Mutating a nanobody against a SnoaL-like protein

The target is a SnoaL-like domain-containing protein from Phyllobacteriaceae.

Target sequence: MKLTRRAVTAASGGLLVAPATAWGAASDTELRRELEAAVEAFFAGWASGDWSAFLDRCDETMTFQFPVGEQRGRHEPPNGKRALAAWTAAHKAQGNRITESIVDLKLFASDWIIICDRGSGTIGGGPYTGLHALFMRAGPTGRLIEFREYFGDIAT

Starting nanobody, numbered sequentially along the chain: QVQLVESGGGLVQAGGSLRLSCAASGATDSLQSMTWFRQAPGKEREFVAAVSLIFDSTTYLPSVKGRFTISRDNAKNTVYLQMSSLKPEDTAVYYCGGSRNYRSISVERYDYWGQGTQVTVSS

Predicted starting complex, target first:
């Protein structure tokens, strides 16, 4: 069956009325929920050393980076998630934990969440307190397609 | 400084319902989580339910999940615990805790406590 040009126009009008047919597209409320859940999973990974819930929220096509500092690096797909997983595994293996977080800024901007927090715990066997700025971007499925972090006082 | 005042406790028959309230006053903008704990006679204080004031996420003791609901009213700086299908083993003093940390981890991590409210569930 061939669609007429008018039928295609009518179908696009109907699709606007029923946006739920666009699988992988989230509403602003659903997108914000997914971004918040990713942040909480990241904090839970730091607290427990079990990063699996956080990594499960990361898309296979993600970019991971530290934009500045001695750990500076940008890991493009397909290496982004692998590099992030390696980073989390290294902290787990070292017994590093951040068990307290005080969030002093939460912002949404388009498909991003930005979190500034003060984290406390144990890094390298000693007490740690650091300031962090986390930037997480969700893709159409709600999984993270970018994670970047700026940190100043984290012991490296 | 933050003050927490619980209310809504009482005597109820098994299978019944109660709603507890925890009103926060003072420097409440410093709070990032609020939590209900309970303490039965001769037992240690037990985590019941928490809400993150940053992310609105909730966490429940497994034995109360599906029966208890924690919620908040930001305009009143109040957190509620709606308890339903109450059992005699839910009998305890219920305490409200507040923390500057966004997540509830343990009793030692709570900066502020209320005086508690008694809940008694008769069989």
């Amino acid at each position: 069956m061939k669609l007429t040009r008018r039928a295609v126009t009518a179908a696009s009008g109907g699709l606007l009325v029923a946006p739920a047919t666009a699988w992988g597209a989230a509403s602003d409320t659903e997108l914000r929920r997914e971004l918040e859940a990713a942040v909480e999973a990241f904090f839970a990974g730091w607290a427990s050393g079990d990063w699996s819930a956080f990594l499960d929220r990361c898309d296979e096509t993600m970019t991971f980076q530290f934009p500045v500092g001695e750990q500076r690096g940008r890991h493009e797909p397909p290496n982004g998630k692998r590099a992030l997983a390696a980073w989390t595994a290294a902290h787990k293996a070292q017994g590093n934990r951040i068990t307290e977080s005080i969030v002093d800024l939460k912002l949404f901007a388009s498909d991003w969440i930005i979190i500034c927090d003060r984290g406390s715990g144990t890094i390298g066997g000693g007490p740690y307190t650091g300031l962090h700025a986390l930037f997480m971007r969700a893709g159409p499925t709600g999984r993270l397609i970018e994670f970047r972090e700026y940190f100043g006082d984290i012991a490296t | 400084q933050v003050q927490l005042v619980e209310s809504g406790g009482g005597l109820v028959q098994a299978g019944g319902s109660l709603r507890l309230s925890c009103a926060a006053s003072g420097a409440t903008d410093s709070l990032q989580s609020m939590t209900w704990f309970r303490q039965a006679p001769g037992k240690e204080r037990e985590f019941v339910a928490a809400v993150s004031l940053i992310f609105d996420s909730t966490t429940y003791l497994p034995s109360v999940k599906g029966r208890f609901t924690i919620s908040r009213d930001n305009a009143k700086n109040t957190v509620y615990l709606q308890m339903s299908s109450l059992k005699p083993e839910d009998t305890a003093v219920y305490y409200c805790g507040g923390s500057r940390n966004y997540r509830s981890i343990s009793v030692e991590r709570y900066d502020y406590w209320g005086q508690g409210t008694q809940v008694t569930v008769s069989s």

All structures and binding effects here come from computed models of the complex, not from measurements.

Q: What does p.Ile54Phe do in the binder's CDR2 loop?

A: It brings a large predicted loss. Ile54 rests against target Val103 and hydrogen-bonds through its backbone to target Lys106. The mutant has no reliable placement on the target, perhaps because a rigid ring fits poorly where the branched side chain sat.

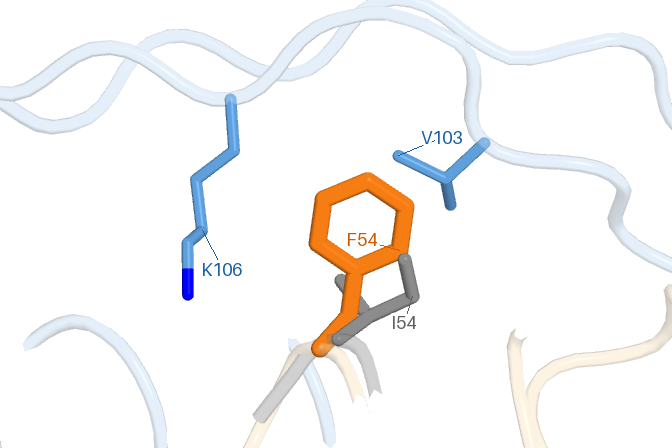
Position 54 in p.Ile54Phe beside target Val103 and Lys106, with the old side chain gray, the new one orange and target residues blue. Dashes in these pictures mark polar contacts in a single prediction; a bond that most other predictions lack is treated as absent in the text.

Q: How does p.Arg103Glu, in CDR3, fare?

A: It is expected to hurt badly. Arg103 only grazes target Phe43, Ala44 and Thr99, yet the mutant finds no dependable pose. The new negative charge may be repelled by target Glu40 and Glu100.

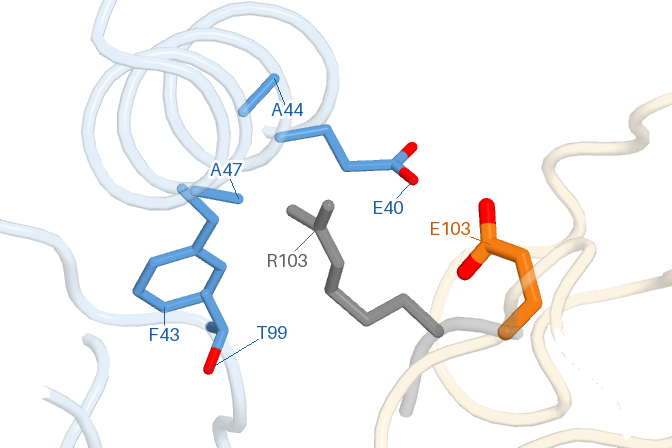
The p.Arg103Glu mutant laid onto the earlier pose, near target Glu40, Phe43, Ala44 and Thr99.

Q: What about p.Arg103Tyr?

A: The prediction hardly changes, and the starting design remains the running best. Where arginine barely reached the target, tyrosine lies against target Phe43, Ala47, Thr99, Glu100 and Ser101, with hydrogen bonds to the backbones of target Ile98 and Ser101. More contact need not mean a better design.

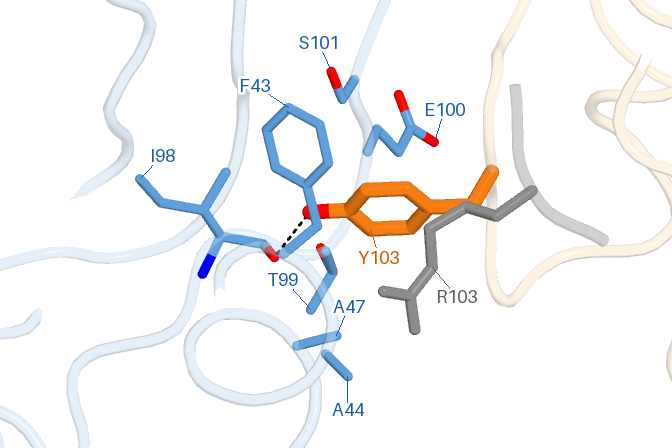
A close-up of p.Arg103Tyr with target Phe43, Ala47 and Ile98 through Ser101.

Q: What follows from p.Asn101Ser in CDR3?

A: A predicted gain, making this mutant the running best. Asn101 leaned on target Glu100 and hydrogen-bonded to the backbone of target Ser101, whereas serine only brushes that strand. Binder Arg103 now meets target Glu100 in a salt bridge, while binder Arg109 stops packing there and binder Tyr102 leaves target Val103. The smaller side chain may let the loop settle more comfortably.

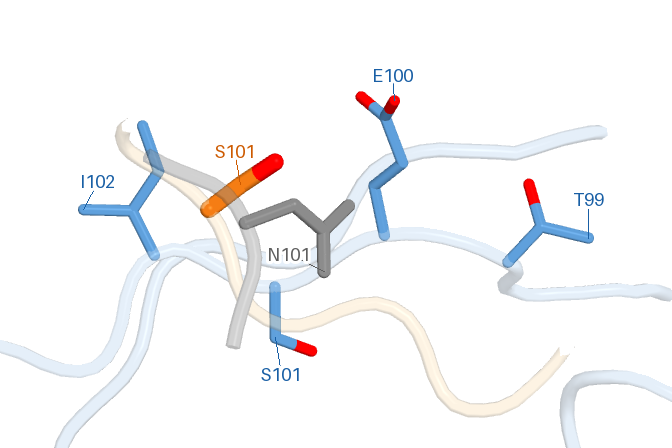
A close-up of p.Asn101Ser along target Thr99 through Ile102.

Q: What happens with p.Ile54Leu?

A: The predicted loss is large. Leucine keeps both contacts, with target Val103 and Lys106, and binder Ser101 gains a hydrogen bond to the backbone of target Ser101. However, binder Phe55 loses target Phe43, and binder Arg103 loses target Glu100. Moving a single branch in the side chain may be enough to shift its neighbours.

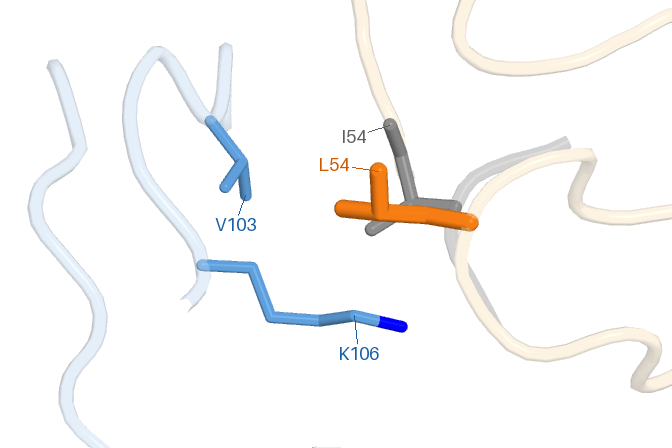
A close-up of p.Ile54Leu with target Val103 and Lys106.

Q: How do p.Ile54Ser and p.Arg103Tyr do together?

A: They are expected to hurt severely. Ile54 covered target Val103 and Arg103 paired with target Glu100, but the mutant cannot be placed with confidence. Tyrosine was tolerated earlier, so suspicion falls on the small, polar serine, although that test came before Arg103 had its salt bridge.

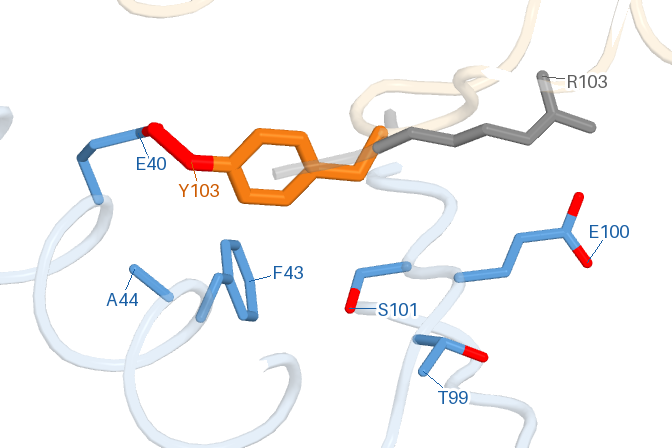
The p.Arg103Tyr mutation of this pair, near target Glu40, Phe43, Glu100 and Ser101.

Q: What comes of p.Gln32Trp in CDR1 with p.Ile105Tyr in CDR3?

A: A large predicted loss. Gln32 lay against target Ile102 and Val103, hydrogen-bonding to the latter's backbone, and Ile105 touched target Ala47. No convincing pose remains. Either bulky ring could crowd its site, and the two effects cannot be separated.

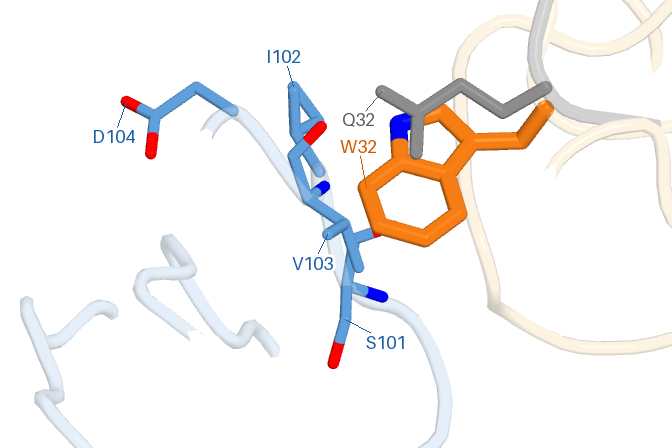
The p.Gln32Trp mutation laid onto the earlier pose, beside target Ser101 through Asp104.

Q: What is the effect of p.Asp56Gly in CDR2?

A: The prediction stays about level, so the mutation is not kept. Neither aspartate nor glycine makes lasting contact with the target here.

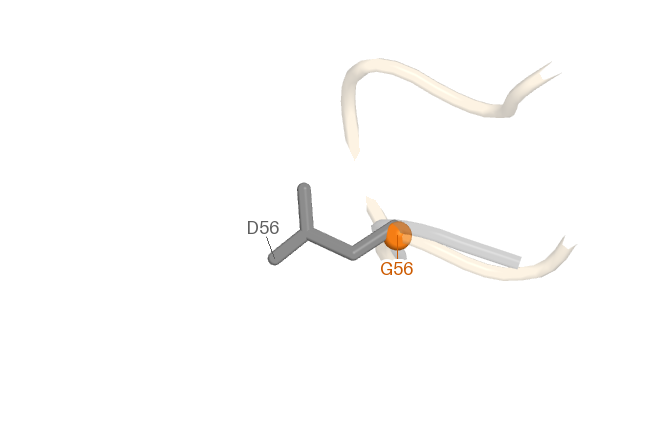
A close-up of p.Asp56Gly, with no target residue near enough to draw.

Q: How does p.Phe55Tyr in CDR2 fare alongside p.Ile105Gln?

A: This pair is expected to hurt greatly, and its pose becomes uncertain. Phe55 nestled among Glu36, Val39, Glu40 and Phe43 of a target helix and Ile115 of a target strand. An added hydroxyl may be hard to bury there, but replacing the nonpolar Ile105 beside target Ala47 could also be responsible.

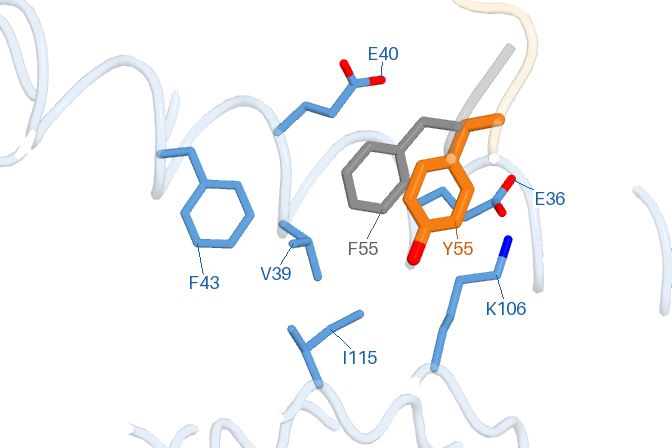
The p.Phe55Tyr mutation laid onto the earlier pose, among target Glu36, Val39, Glu40, Phe43 and Ile115.

Q: What does p.Arg109Ser do in CDR3?

A: It gives a predicted loss. Arg109 has no steady contact in the running best, and serine just skims target Glu100. Binder Arg103 gives up its salt bridge to that glutamate and meets target Ala44, while binder Ser101 gains a hydrogen bond to the backbone of target Ser101. A positive charge near this acidic spot may be useful even without a fixed partner.

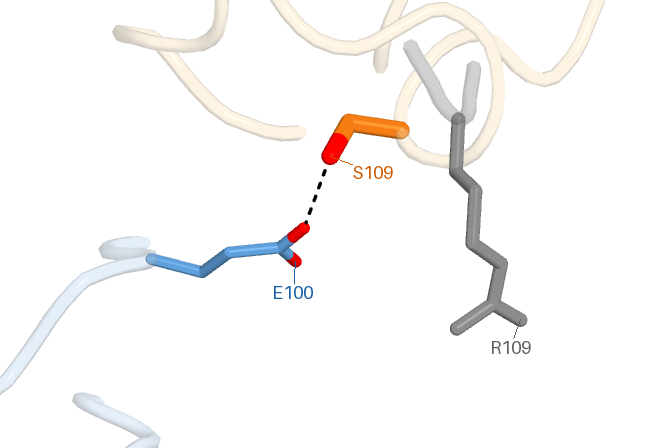
A close-up of p.Arg109Ser with target Glu100.

Q: And p.Phe55Asn combined with p.Arg103Lys?

A: The result is a large predicted loss, with no trustworthy pose. Asparagine removes the ring that lay against target Val39, Phe43 and Ile115. Lysine keeps the charge that paired with target Glu100 but changes its geometry. The missing ring is the likelier cause, though neither mutation is tested alone.

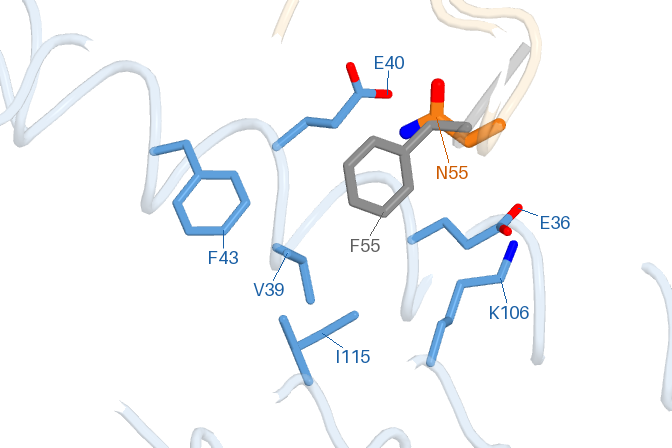
The p.Phe55Asn mutation laid onto the earlier pose, near target Val39, Phe43 and Ile115.

Q: Where does p.Ile54Glu lead?

A: To another large predicted loss, again without a settled pose. Glutamate might seem a partner for target Lys106, but isoleucine's bond to that residue uses its backbone. Its side chain sits on the nonpolar target Val103, probably a poor place for a charge.

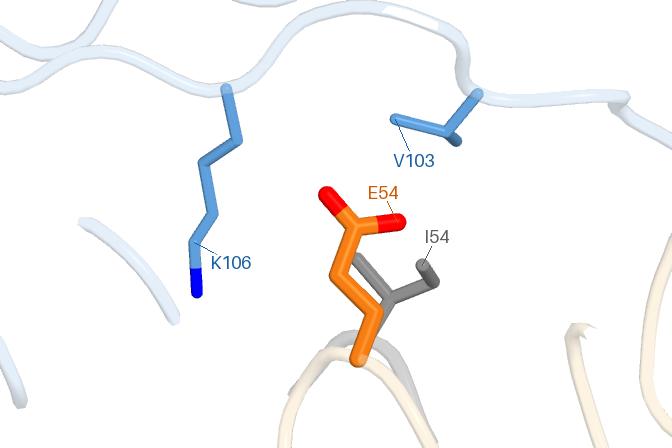
The p.Ile54Glu mutant laid onto the earlier pose, beside target Val103 and Lys106.

Q: What happens when p.Asp56Gly is paired with p.Tyr110Gln in CDR3?

A: The pair is expected to help, and both mutations join p.Asn101Ser in the running best. Neither position holds steady contact with the target, before or after. Elsewhere, binder Phe55 reaches target Val103, binder Tyr102 packs against target Ser101, and binder Ser101 hydrogen-bonds to that residue's backbone. Tyr102 loses a hydrogen bond to target Glu40, and binder Arg103 loses target Glu100, so that salt bridge appears dispensable. Since p.Asp56Gly alone was neutral, the gain probably comes from p.Tyr110Gln or the combination, perhaps through loop shape.

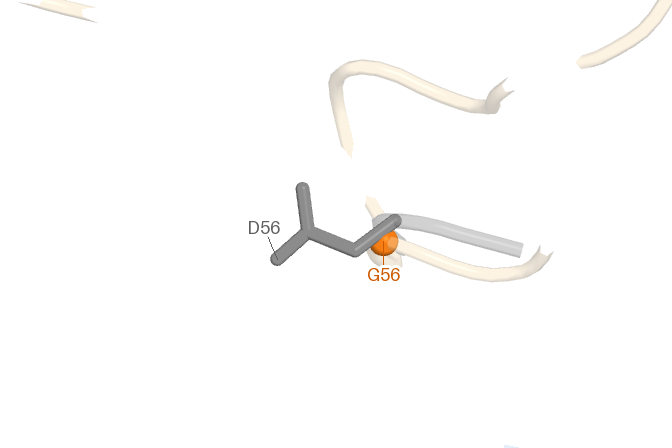
The p.Asp56Gly mutation of this pair, with no target residue near enough to draw.

Q: What does p.Glu108Gly change in CDR3?

A: Little in the prediction, and it is not carried forward. Neither the glutamate nor the glycine engages the target consistently.

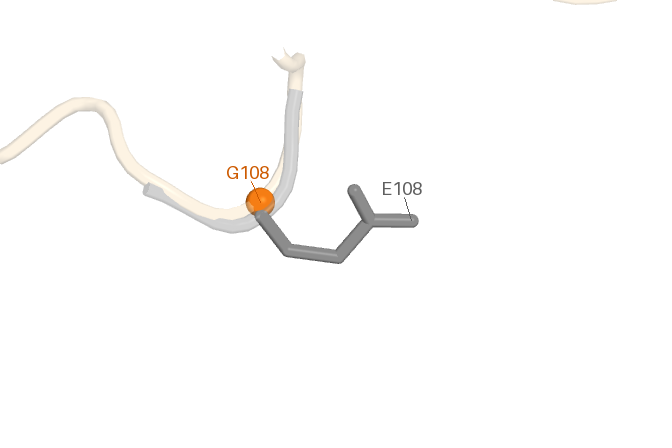
A close-up of p.Glu108Gly, with no target residue near enough to draw.

Q: How does p.Tyr102Arg, in CDR3, turn out?

A: It is expected to hurt badly, leaving the binder's placement in doubt. Tyr102 lies against target Glu40, Phe43 and Ser101, and pairs backbone to backbone with the last. Arginine could in principle attract Glu40, but probably cannot replace the ring's fit against Phe43.

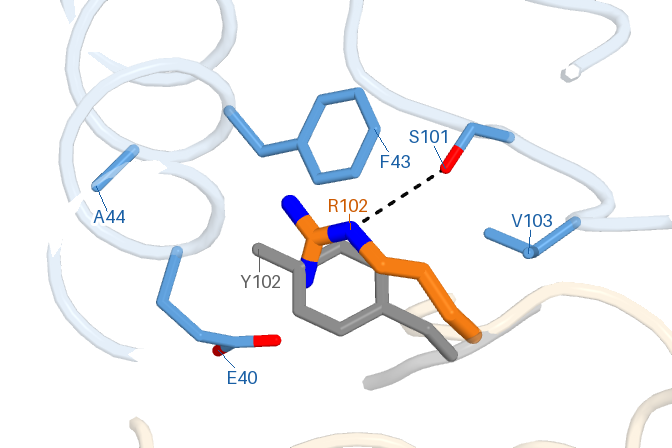
A close-up of p.Tyr102Arg with target Glu40, Phe43 and Ser101.

Q: What about p.Ile54Trp with p.Ser101Phe?

A: Together they cause a large predicted loss, and no credible pose emerges. Tryptophan puts a big ring where isoleucine met target Val103, and phenylalanine has no hydroxyl to bond with the backbone of target Ser101. Either could crowd the target strand.

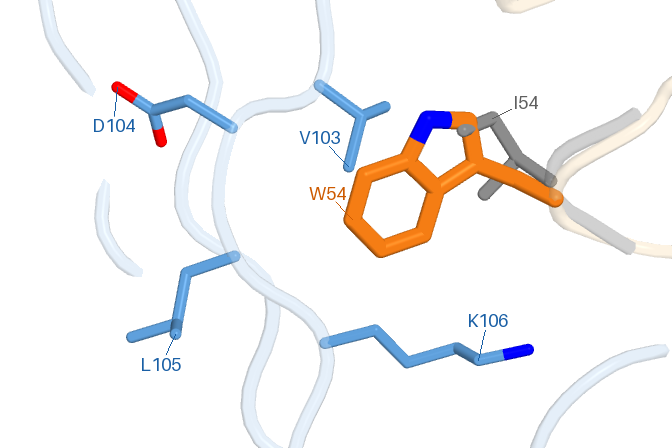
The p.Ile54Trp mutation of this pair, beside target Val103 through Lys106.

Q: What is the effect of p.Ser106Lys in CDR3?

A: It is roughly neutral in the prediction, and the running best stands. Neither side chain has a lasting target contact, so the added charge apparently finds no partner.

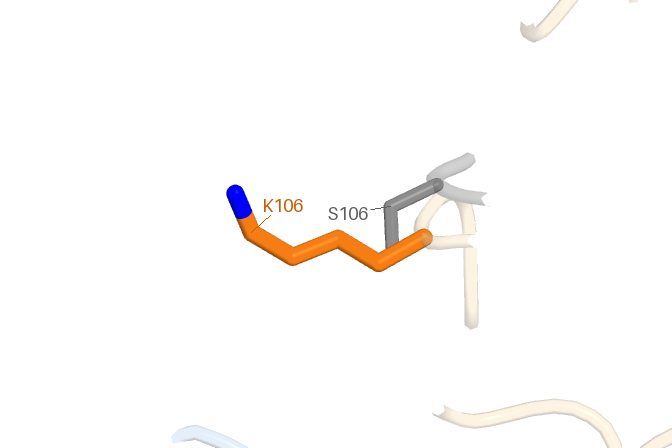
A close-up of p.Ser106Lys, with no target residue near enough to draw.

The best design overall carries p.Asp56Gly, p.Asn101Ser and p.Tyr110Gln. It shows a large predicted gain over the start, with moderate confidence in its modelled interface.

Final sequence: QVQLVESGGGLVQAGGSLRLSCAASGATDSLQSMTWFRQAPGKEREFVAAVSLIFGSTTYLPSVKGRFTISRDNAKNTVYLQMSSLKPEDTAVYYCGGSRSYRSISVERQDYWGQGTQVTVSS

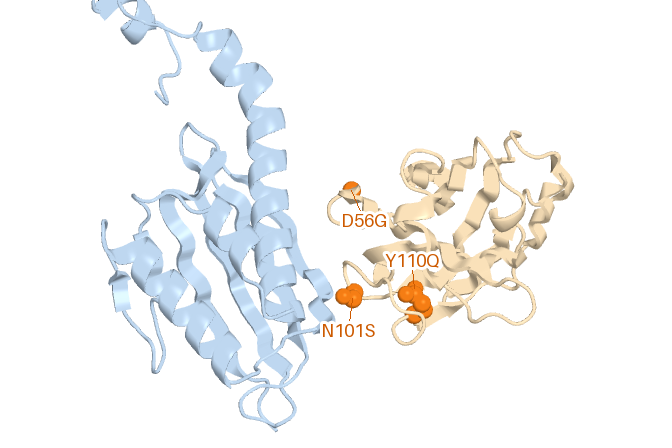
The whole final complex, with the target pale blue, the binder pale orange and the side chains that differ from the start as orange spheres.

For this target, the predictions favor aromatic and nonpolar side chains where its helix meets its strands. Binder Phe55 covers target Val39, Phe43, Val103 and Ile115, and binder Tyr102 lies against target Glu40 and Phe43. Position 54 favors isoleucine on target Val103: every replacement tried, even leucine, comes with a large predicted loss.

Around this core, the models favor polar partners. Binder Gln32 bonds to the backbone of target Val103, a small serine at binder position 101 to the backbone of target Ser101, and binder Ser57 to target Glu40. In the final design, binder Arg109 hydrogen-bonds to target Thr99 and forms a salt bridge with target Glu100.

The predictions argue against glutamate at binder position 103, arginine at 102 and serine at 109. Less certainly, since these mutations come only in pairs, they disfavor polar replacements at 55 and 105 and bulky rings at 32, 101 and 105. Binder positions 56, 106 and 108, which make no steady contact, tolerate the changes tried.